Antibody Fv design against a phage HNHc domain protein

The surface this antibody Fv covers consists of two helical stretches, an adjoining loop and a short piece of strand, with acidic side chains lying beside nonpolar ones. It belongs to an HNHc domain containing protein from an uncultured Caudovirales phage. All structures and effects described here are a structural model's predictions, plausible but untested by experiment.

Target sequence: MTDKSDMIIKLRLEGKTYIEIQELTGASKGTISHHVGKGQKDKTRERRIRYRKDIKEHIRDVKECNPCVDCGKFFNYYVMQFDHLPQFEKKFNLARFHSHTLDLDIVNEEISKCDLVCANCHAERTHIRRIELEGNSDEIPDDELK

Starting design: VH: QVQLQESGAEVMKPGASVKISCKATGYFFSLYYMEWMKQRPGGGLEYIGEILPTSGRTYYNEKFKGKATFTADTSSNTAYMQLSSLTSEDSAVYYCARRARGLLYWGQGTTLTVSS VL: DIELTQSPATLSVTPGDSVSLSCRASQSIDNNLHWYQQKSHEPPRLLIKYASQRASGIPSRFSGSGSGTDFTLSINSVETEDFGMYFCGQLTYRPLTFGGGTKLEIK

Numbering is sequential along each chain. Binder residues are marked VH or VL, and unmarked residues are the target's. Each trial is compared with the parent sequence, the best design up to that point.

At the start, CDR-H1 lies across the helices, with VH Leu31 against Asn108 and Ile111 and VH Tyr32 hydrogen-bonded to Asp61. In CDR-H3, VH Arg99 rests on Phe74 and VH Arg101 forms a salt bridge with Glu64, while CDR-L3 meets Lys73.

In trial 1, what VH Ala100→Val in CDR-H3 and VL Tyr50→Trp in CDR-L2 produce is far weaker predicted binding. The alanine sits against Cys65 and the tyrosine grazes Phe74, but the variant cannot be placed reliably on the target. A branched valine may crowd Cys65, although the tryptophan could also be responsible. Neither is kept.

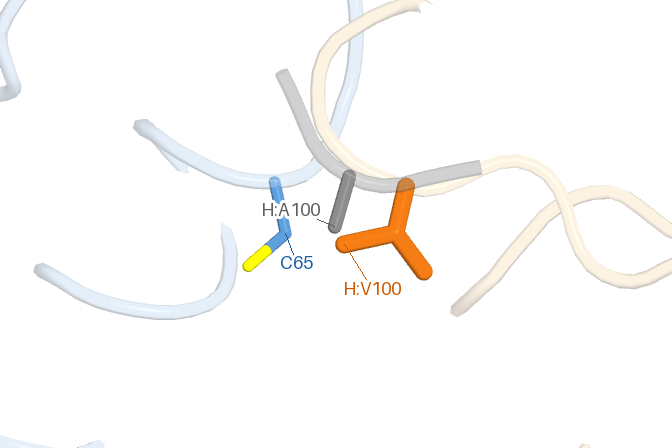
VH Ala100→Val beside Cys65, with the old side chain in gray, the new one in orange and target residues in blue. Each close-up shows one of several predicted models, with close polar atoms joined by dashes; the description keeps to bonds found in a majority of the models.

Engineered into the parent sequence in trial 2, the CDR-H1 mutations VH Phe28→Val and VH Tyr33→Trp tighten predicted binding. The valine retains His58 but gives up Leu104. The tryptophan keeps the tyrosine's contact with Pro67 and adds packing and a backbone hydrogen bond to Asn66, while VH Leu31 gains Ser112. The broader indole plausibly covers this loop better, though its effect is not isolated. Both mutations carry forward.

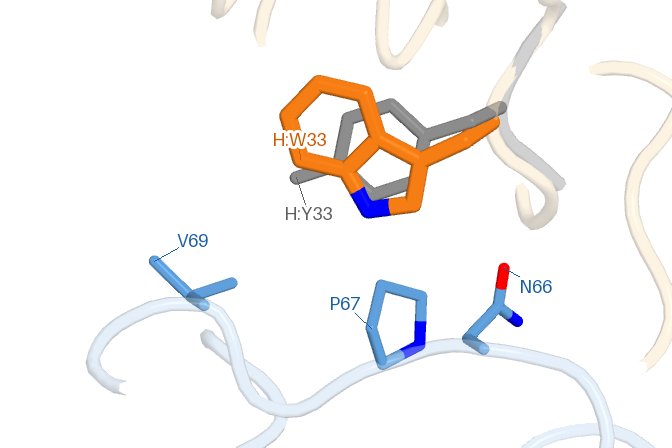
VH Tyr33→Trp with Asn66, Pro67 and Val69.

Predicted affinity after trial 3, with VH Ser30→Asn in CDR-H1, VH Thr54→Gln in CDR-H2 and VH Ala100→Gly, is improved. The asparagine brushes Ser112, where the serine had no stable contact. The glutamine lies against Ser112 as the shorter threonine did and also hydrogen-bonds to its backbone. The glycine only skims Cys65, but neighboring VH Arg101 trades Phe74 for a salt bridge with Asp61 and a hydrogen bond to the Arg60 backbone, perhaps because the loop bends more freely. VH Val28 shifts from His58 to Asn108, and VL Thr92 eases off Lys73. All three mutations are kept.

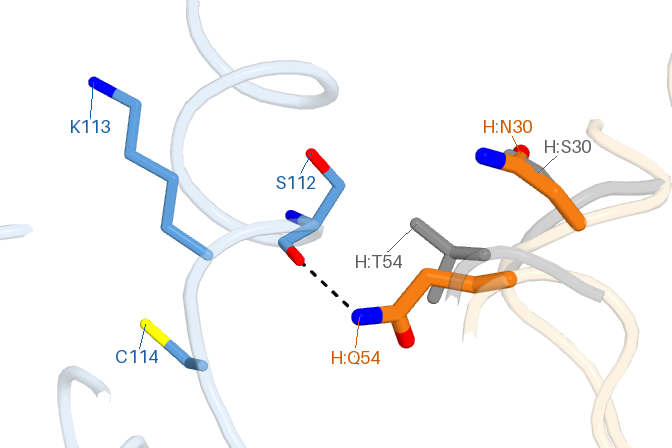
VH Thr54→Gln and VH Ser30→Asn with Ser112, Lys113 and Cys114.

In trial 4, VH Gly102→Ser in CDR-H3, VL Asp30→Asn in CDR-L1 and VL Tyr93→Ser in CDR-L3 produce weaker predicted binding. None of these positions holds a lasting contact in the parent or the variant, so the effect is probably indirect. VH Arg101 moves from Arg60 back toward Phe74, Phe75 and Asn76, and both it and VH Arg98 lose their salt bridges with Asp61. The parent sequence stands.

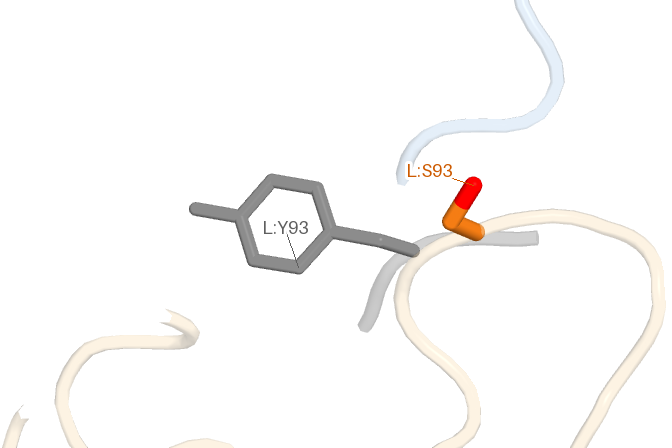
VL Tyr93→Ser, with no target residue near enough to be drawn.

Introduced together in trial 5, VH Arg57→Glu in CDR-H2 and VH Arg98→Phe and VH Arg99→Tyr in CDR-H3 greatly loosen predicted binding. In the parent, VH Arg57 pairs with Asp115, VH Arg98 pairs with Asp61 and VH Arg99 lies on Phe74. The variant has no dependable bound structure. Removing so much positive charge opposite acidic residues is a likely cause, and the set is dropped.

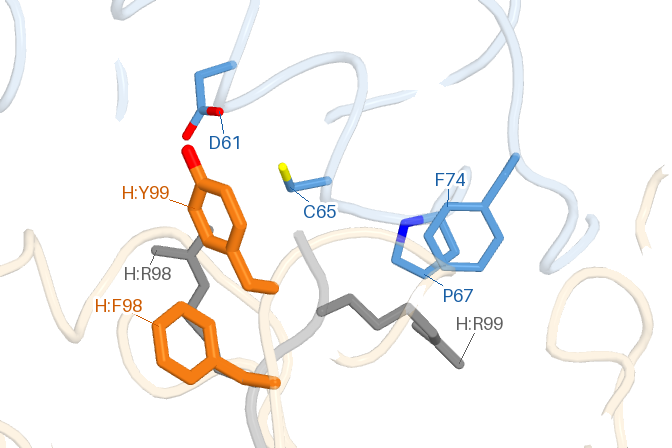
VH Arg99→Tyr and VH Arg98→Phe, overlaid on the parent's pose, with Asp61, Cys65, Pro67 and Phe74.

Computed affinity after trial 6, with VH Tyr32→Leu, VH Trp33→His and VH Arg99→Met, is reduced. Leucine still covers Asp61, Val62 and Cys65 but cannot make the tyrosine's hydrogen bond to Asp61. Histidine adds hydrogen bonds with Cys65 and Asn66, and methionine touches Cys65 as well as Phe74. Elsewhere, VH Leu31 loses Ile111 and VH Gln54 loses its bond to Ser112. The new contacts apparently do not repay the losses, and the parent is retained.

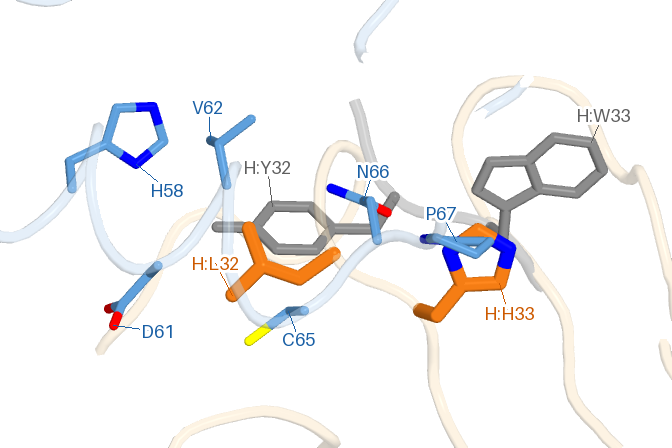
VH Tyr32→Leu and VH Trp33→His with Asp61, Val62, Cys65, Asn66 and Pro67.

In trial 7, what VH Arg57→Asn, VL Ile29→Val, VL Tyr93→Ser and VL Pro95→Leu produce is tighter predicted binding. The arginine touches Val69 and pairs with Asp115, but also sits near the positive Arg125. Asparagine makes no lasting contact, so relief of repulsion may outweigh the lost salt bridge. VL positions 29 in CDR-L1 and 95 in CDR-L3 stay off the target, VL Ser93 grazes Gly72, Lys73 and Phe74, and VL Arg94 gains a backbone-to-backbone hydrogen bond with Gly72. The same serine appears in trial 4, so it does not ensure a gain. All four mutations carry forward, with none separately credited.

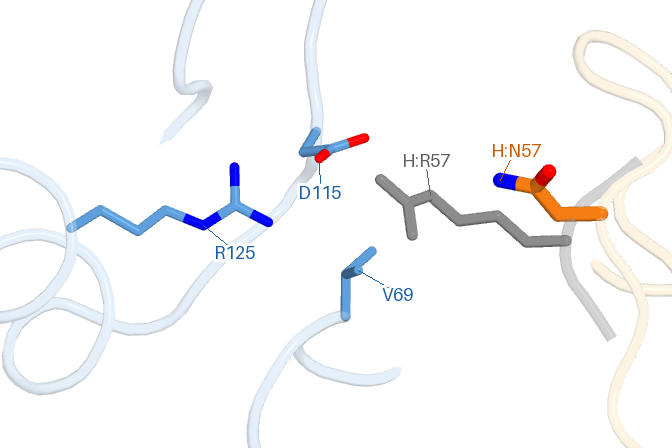
VH Arg57→Asn with Val69, Asp115 and Arg125.

Built into this new parent in trial 8, VH Val28→Phe, VH Tyr32→Phe, VH Arg99→Lys and VH Arg101→Phe sharply loosen modelled binding. VH Phe28 keeps Asn108, and the lysine keeps Phe74 while adding Pro67. However, VH Phe32 lacks the hydroxyl that bonds to Asp61, and VH Phe101 merely rests on Glu64, where arginine paired with both acids. VH Arg98 also releases Asp61. Leaving these carboxylates without partners probably explains the drop, and nothing is kept.

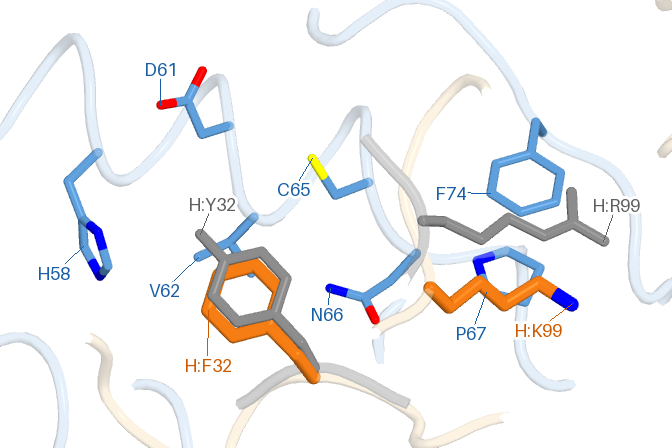
VH Tyr32→Phe and VH Arg99→Lys with Asp61, Val62, Cys65, Pro67 and Phe74.

Predicted affinity after trial 9, with VH Arg101→Tyr and VL Thr92→Asp in CDR-L3, is greatly reduced. Tyrosine hydrogen-bonds to Glu64 and touches Cys65, but forfeits the arginine's salt bridges and its bond to Arg60. The aspartate turns a glancing contact with Lys73 into a salt bridge, while VL Arg94 loses its bond to Gly72. A neutral donor seems a poor substitute for a cation on the acidic helix. The parent is unchanged.

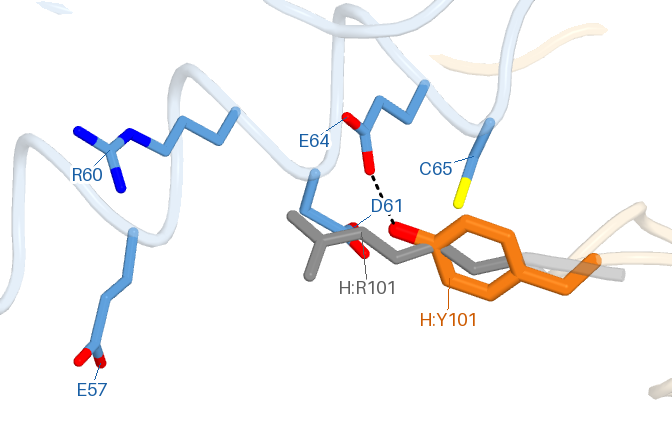
VH Arg101→Tyr with Arg60, Asp61, Glu64 and Cys65.

In trial 10, VH Tyr32→His and VH Arg99→Glu yield far weaker predicted binding and are discarded. The model finds no trustworthy placement for this variant. Histidine may be too short to reproduce the tyrosine's hold on Asp61, Val62 and Cys65, and replacing the arginine on Phe74 with glutamate would bring negative charge near the acidic helix.

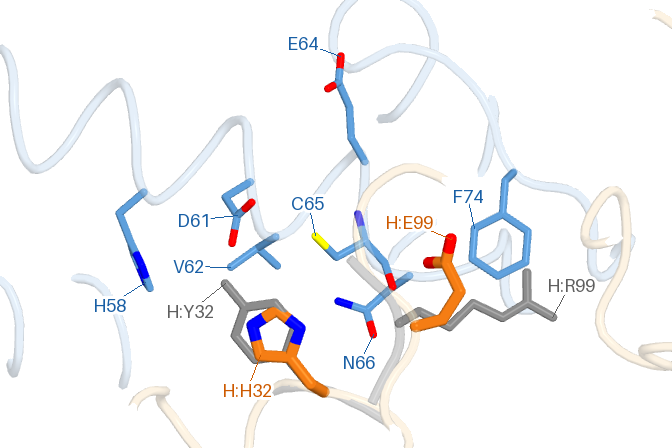
VH Tyr32→His and VH Arg99→Glu with Asp61, Glu64, Cys65 and Phe74.

Engineered into the parent sequence in trial 11, VH Leu31→Ile and VH Arg99→Gly greatly loosen predicted binding. Isoleucine keeps Ile111 and the backbone bond to Asn66, but exchanges Asn108 and Ser112 for Val62. Glycine gives up Phe74, and VH Arg101 loses its links to the Arg60 backbone and the Glu64 carboxylate. VH Arg99 may therefore help brace CDR-H3, though either mutation could contribute. Neither is adopted.

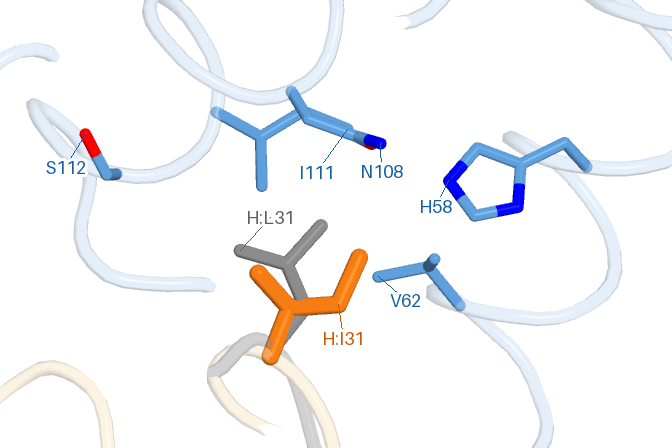
VH Leu31→Ile with Val62, Asn108, Ile111 and Ser112.

Modelled affinity after trial 12, with VH Tyr32→Ser and VL Ser93→Trp, is much reduced, and the parent stands. With no reliable complex, the new contacts are unknown. Serine presumably cannot fill the tyrosine's place over Val62 and Cys65 or reach Asp61, and tryptophan may be awkward beside Gly72, Lys73 and Phe74.

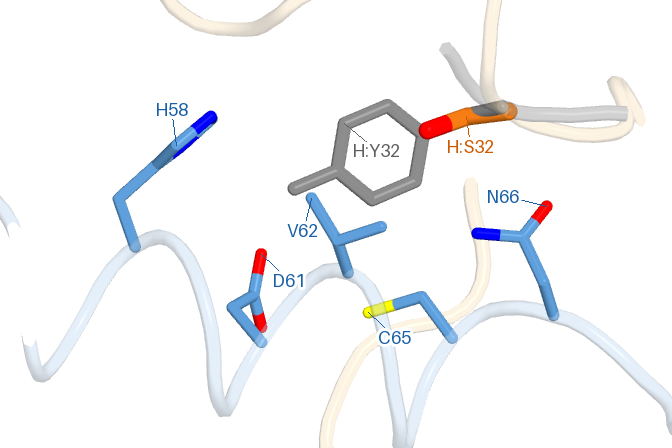
VH Tyr32→Ser with Asp61, Val62 and Cys65.

In trial 13, what VH Tyr32→Val, VH Gly100→Asn and VL Thr92→Tyr produce is far weaker predicted binding. The bound arrangement is again uncertain. Valine removes the ring and hydroxyl that engage the Asp61 helix, while the other mutations add bulk where the parent lightly meets Cys65, Lys73 and Phe74. Crowding at VH position 100 would agree with trial 1. The set is dropped.

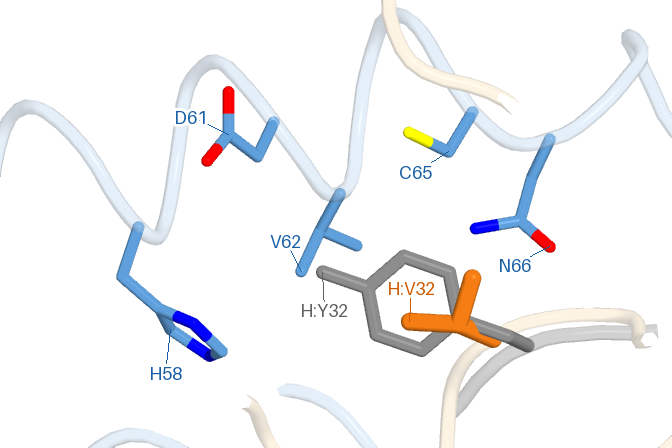
VH Tyr32→Val with His58, Asp61, Val62 and Cys65.

Placed in the parent sequence in trial 14, VH Leu31→Phe and VL Ser93→Thr roughly preserve predicted binding. Phenylalanine retains the leucine's contacts and adds Val62, whereas threonine brushes only Phe74. VH Val28 loses Asn108 and VL Arg94 loses its bond to Gly72. Gains and losses may cancel, and the parent remains in place.

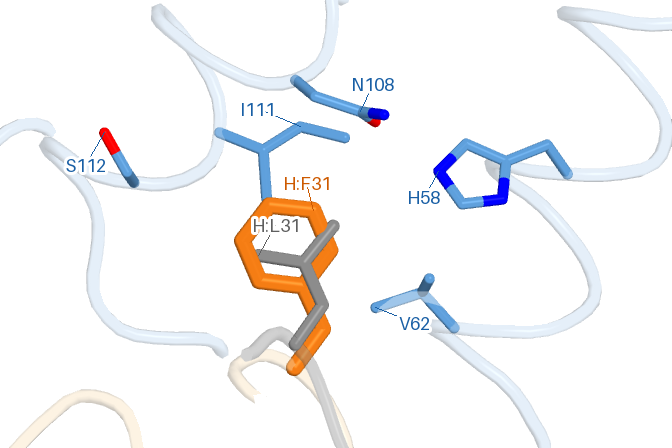
VH Leu31→Phe with Val62, Asn108, Ile111 and Ser112.

Predicted affinity after trial 15, with VH Leu31→Gly and VL Arg94→Trp in CDR-L3, is reduced. Glycine keeps the backbone bond to Asn66 but has no side chain to cover Asn108, Ile111 and Ser112. Tryptophan retains the arginine's hold on Pro67 and Gly72 and adds Val69 and Cys71, while VH Arg101 loses its bond to Arg60. The extra loop coverage seems not to compensate, so neither mutation is kept.

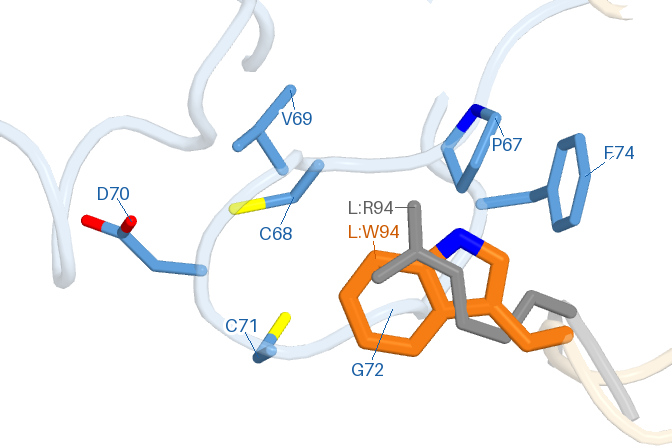
VL Arg94→Trp with Pro67, Val69, Cys71 and Gly72.

In trial 16, VH Arg98→Tyr, VL Ser93→Ile and VL Arg94→Lys produce far weaker predicted binding and are set aside. Lysine reproduces the arginine's contacts with Pro67 and Gly72, and isoleucine settles against Lys73, which serine only grazed. Tyrosine, however, scarcely reaches Asp61, and VH Arg101 loses its bond to Arg60. The missing salt bridge between VH Arg98 and Asp61 is the likeliest cause.

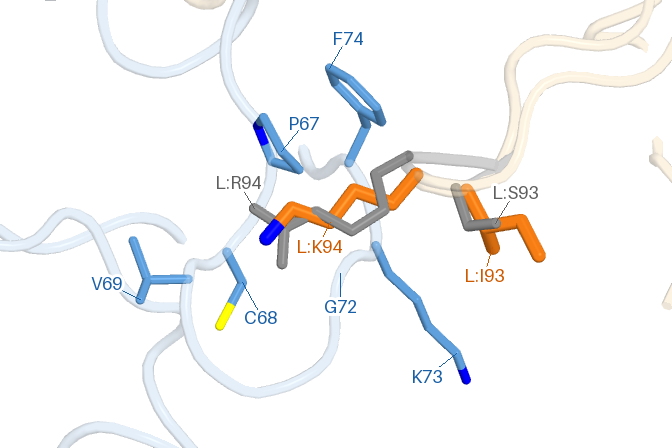
VL Arg94→Lys and VL Ser93→Ile with Pro67, Gly72, Lys73 and Phe74.

The best design overall comes from trial 7 and is predicted to bind far better than the start. Its VH carries Phe28→Val, Ser30→Asn, Tyr33→Trp, Thr54→Gln, Arg57→Asn and Ala100→Gly, and its VL carries Ile29→Val, Tyr93→Ser and Pro95→Leu. Its interface is modelled with confidence.

Final design: VH: QVQLQESGAEVMKPGASVKISCKATGYVFNLYWMEWMKQRPGGGLEYIGEILPQSGNTYYNEKFKGKATFTADTSSNTAYMQLSSLTSEDSAVYYCARRGRGLLYWGQGTTLTVSS VL: DIELTQSPATLSVTPGDSVSLSCRASQSVDNNLHWYQQKSHEPPRLLIKYASQRASGIPSRFSGSGSGTDFTLSINSVETEDFGMYFCGQLTSRLLTFGGGTKLEIK

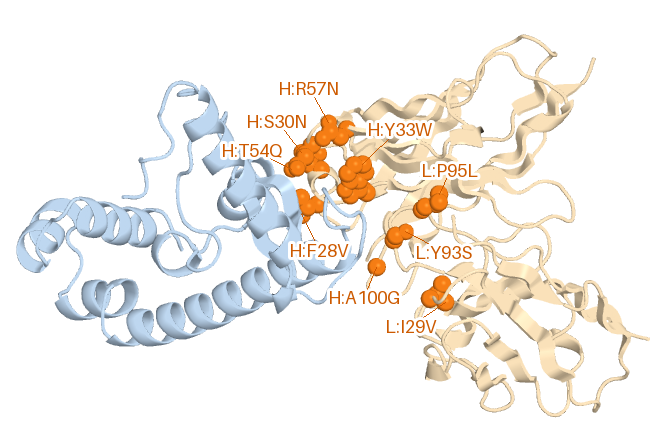
The whole final complex, with the target in pale blue, the binder in pale orange and side chains that differ from the start as orange spheres.

Because every trial combines mutations, preferences at single positions are inferences. The predictions chiefly favor charged and polar partners for the acidic helix: VH Arg98 on Asp61, VH Arg101 spanning Asp61 and Glu64, and VH Tyr32 bonding to Asp61 while its ring covers Val62 and Cys65. Around these, they favor a sizeable hydrophobic residue, leucine or phenylalanine, at VH position 31 against Ile111, along with VH Trp33 over Asn66 and Pro67 and VH Arg99 on Phe74. VH Val28 on Asn108, VH Gln54 on Ser112 and VL Arg94 on Gly72 complete the rim, the last through a backbone bond that other side chains also allow.

The predictions also favor glycine at VH position 100 and a small neutral residue at VH position 57, near Arg125. They argue against replacing VH Tyr32 or the CDR-H3 arginines, enlarging VH position 100 or stripping the side chain from VH position 31, even when the variant gains contacts elsewhere.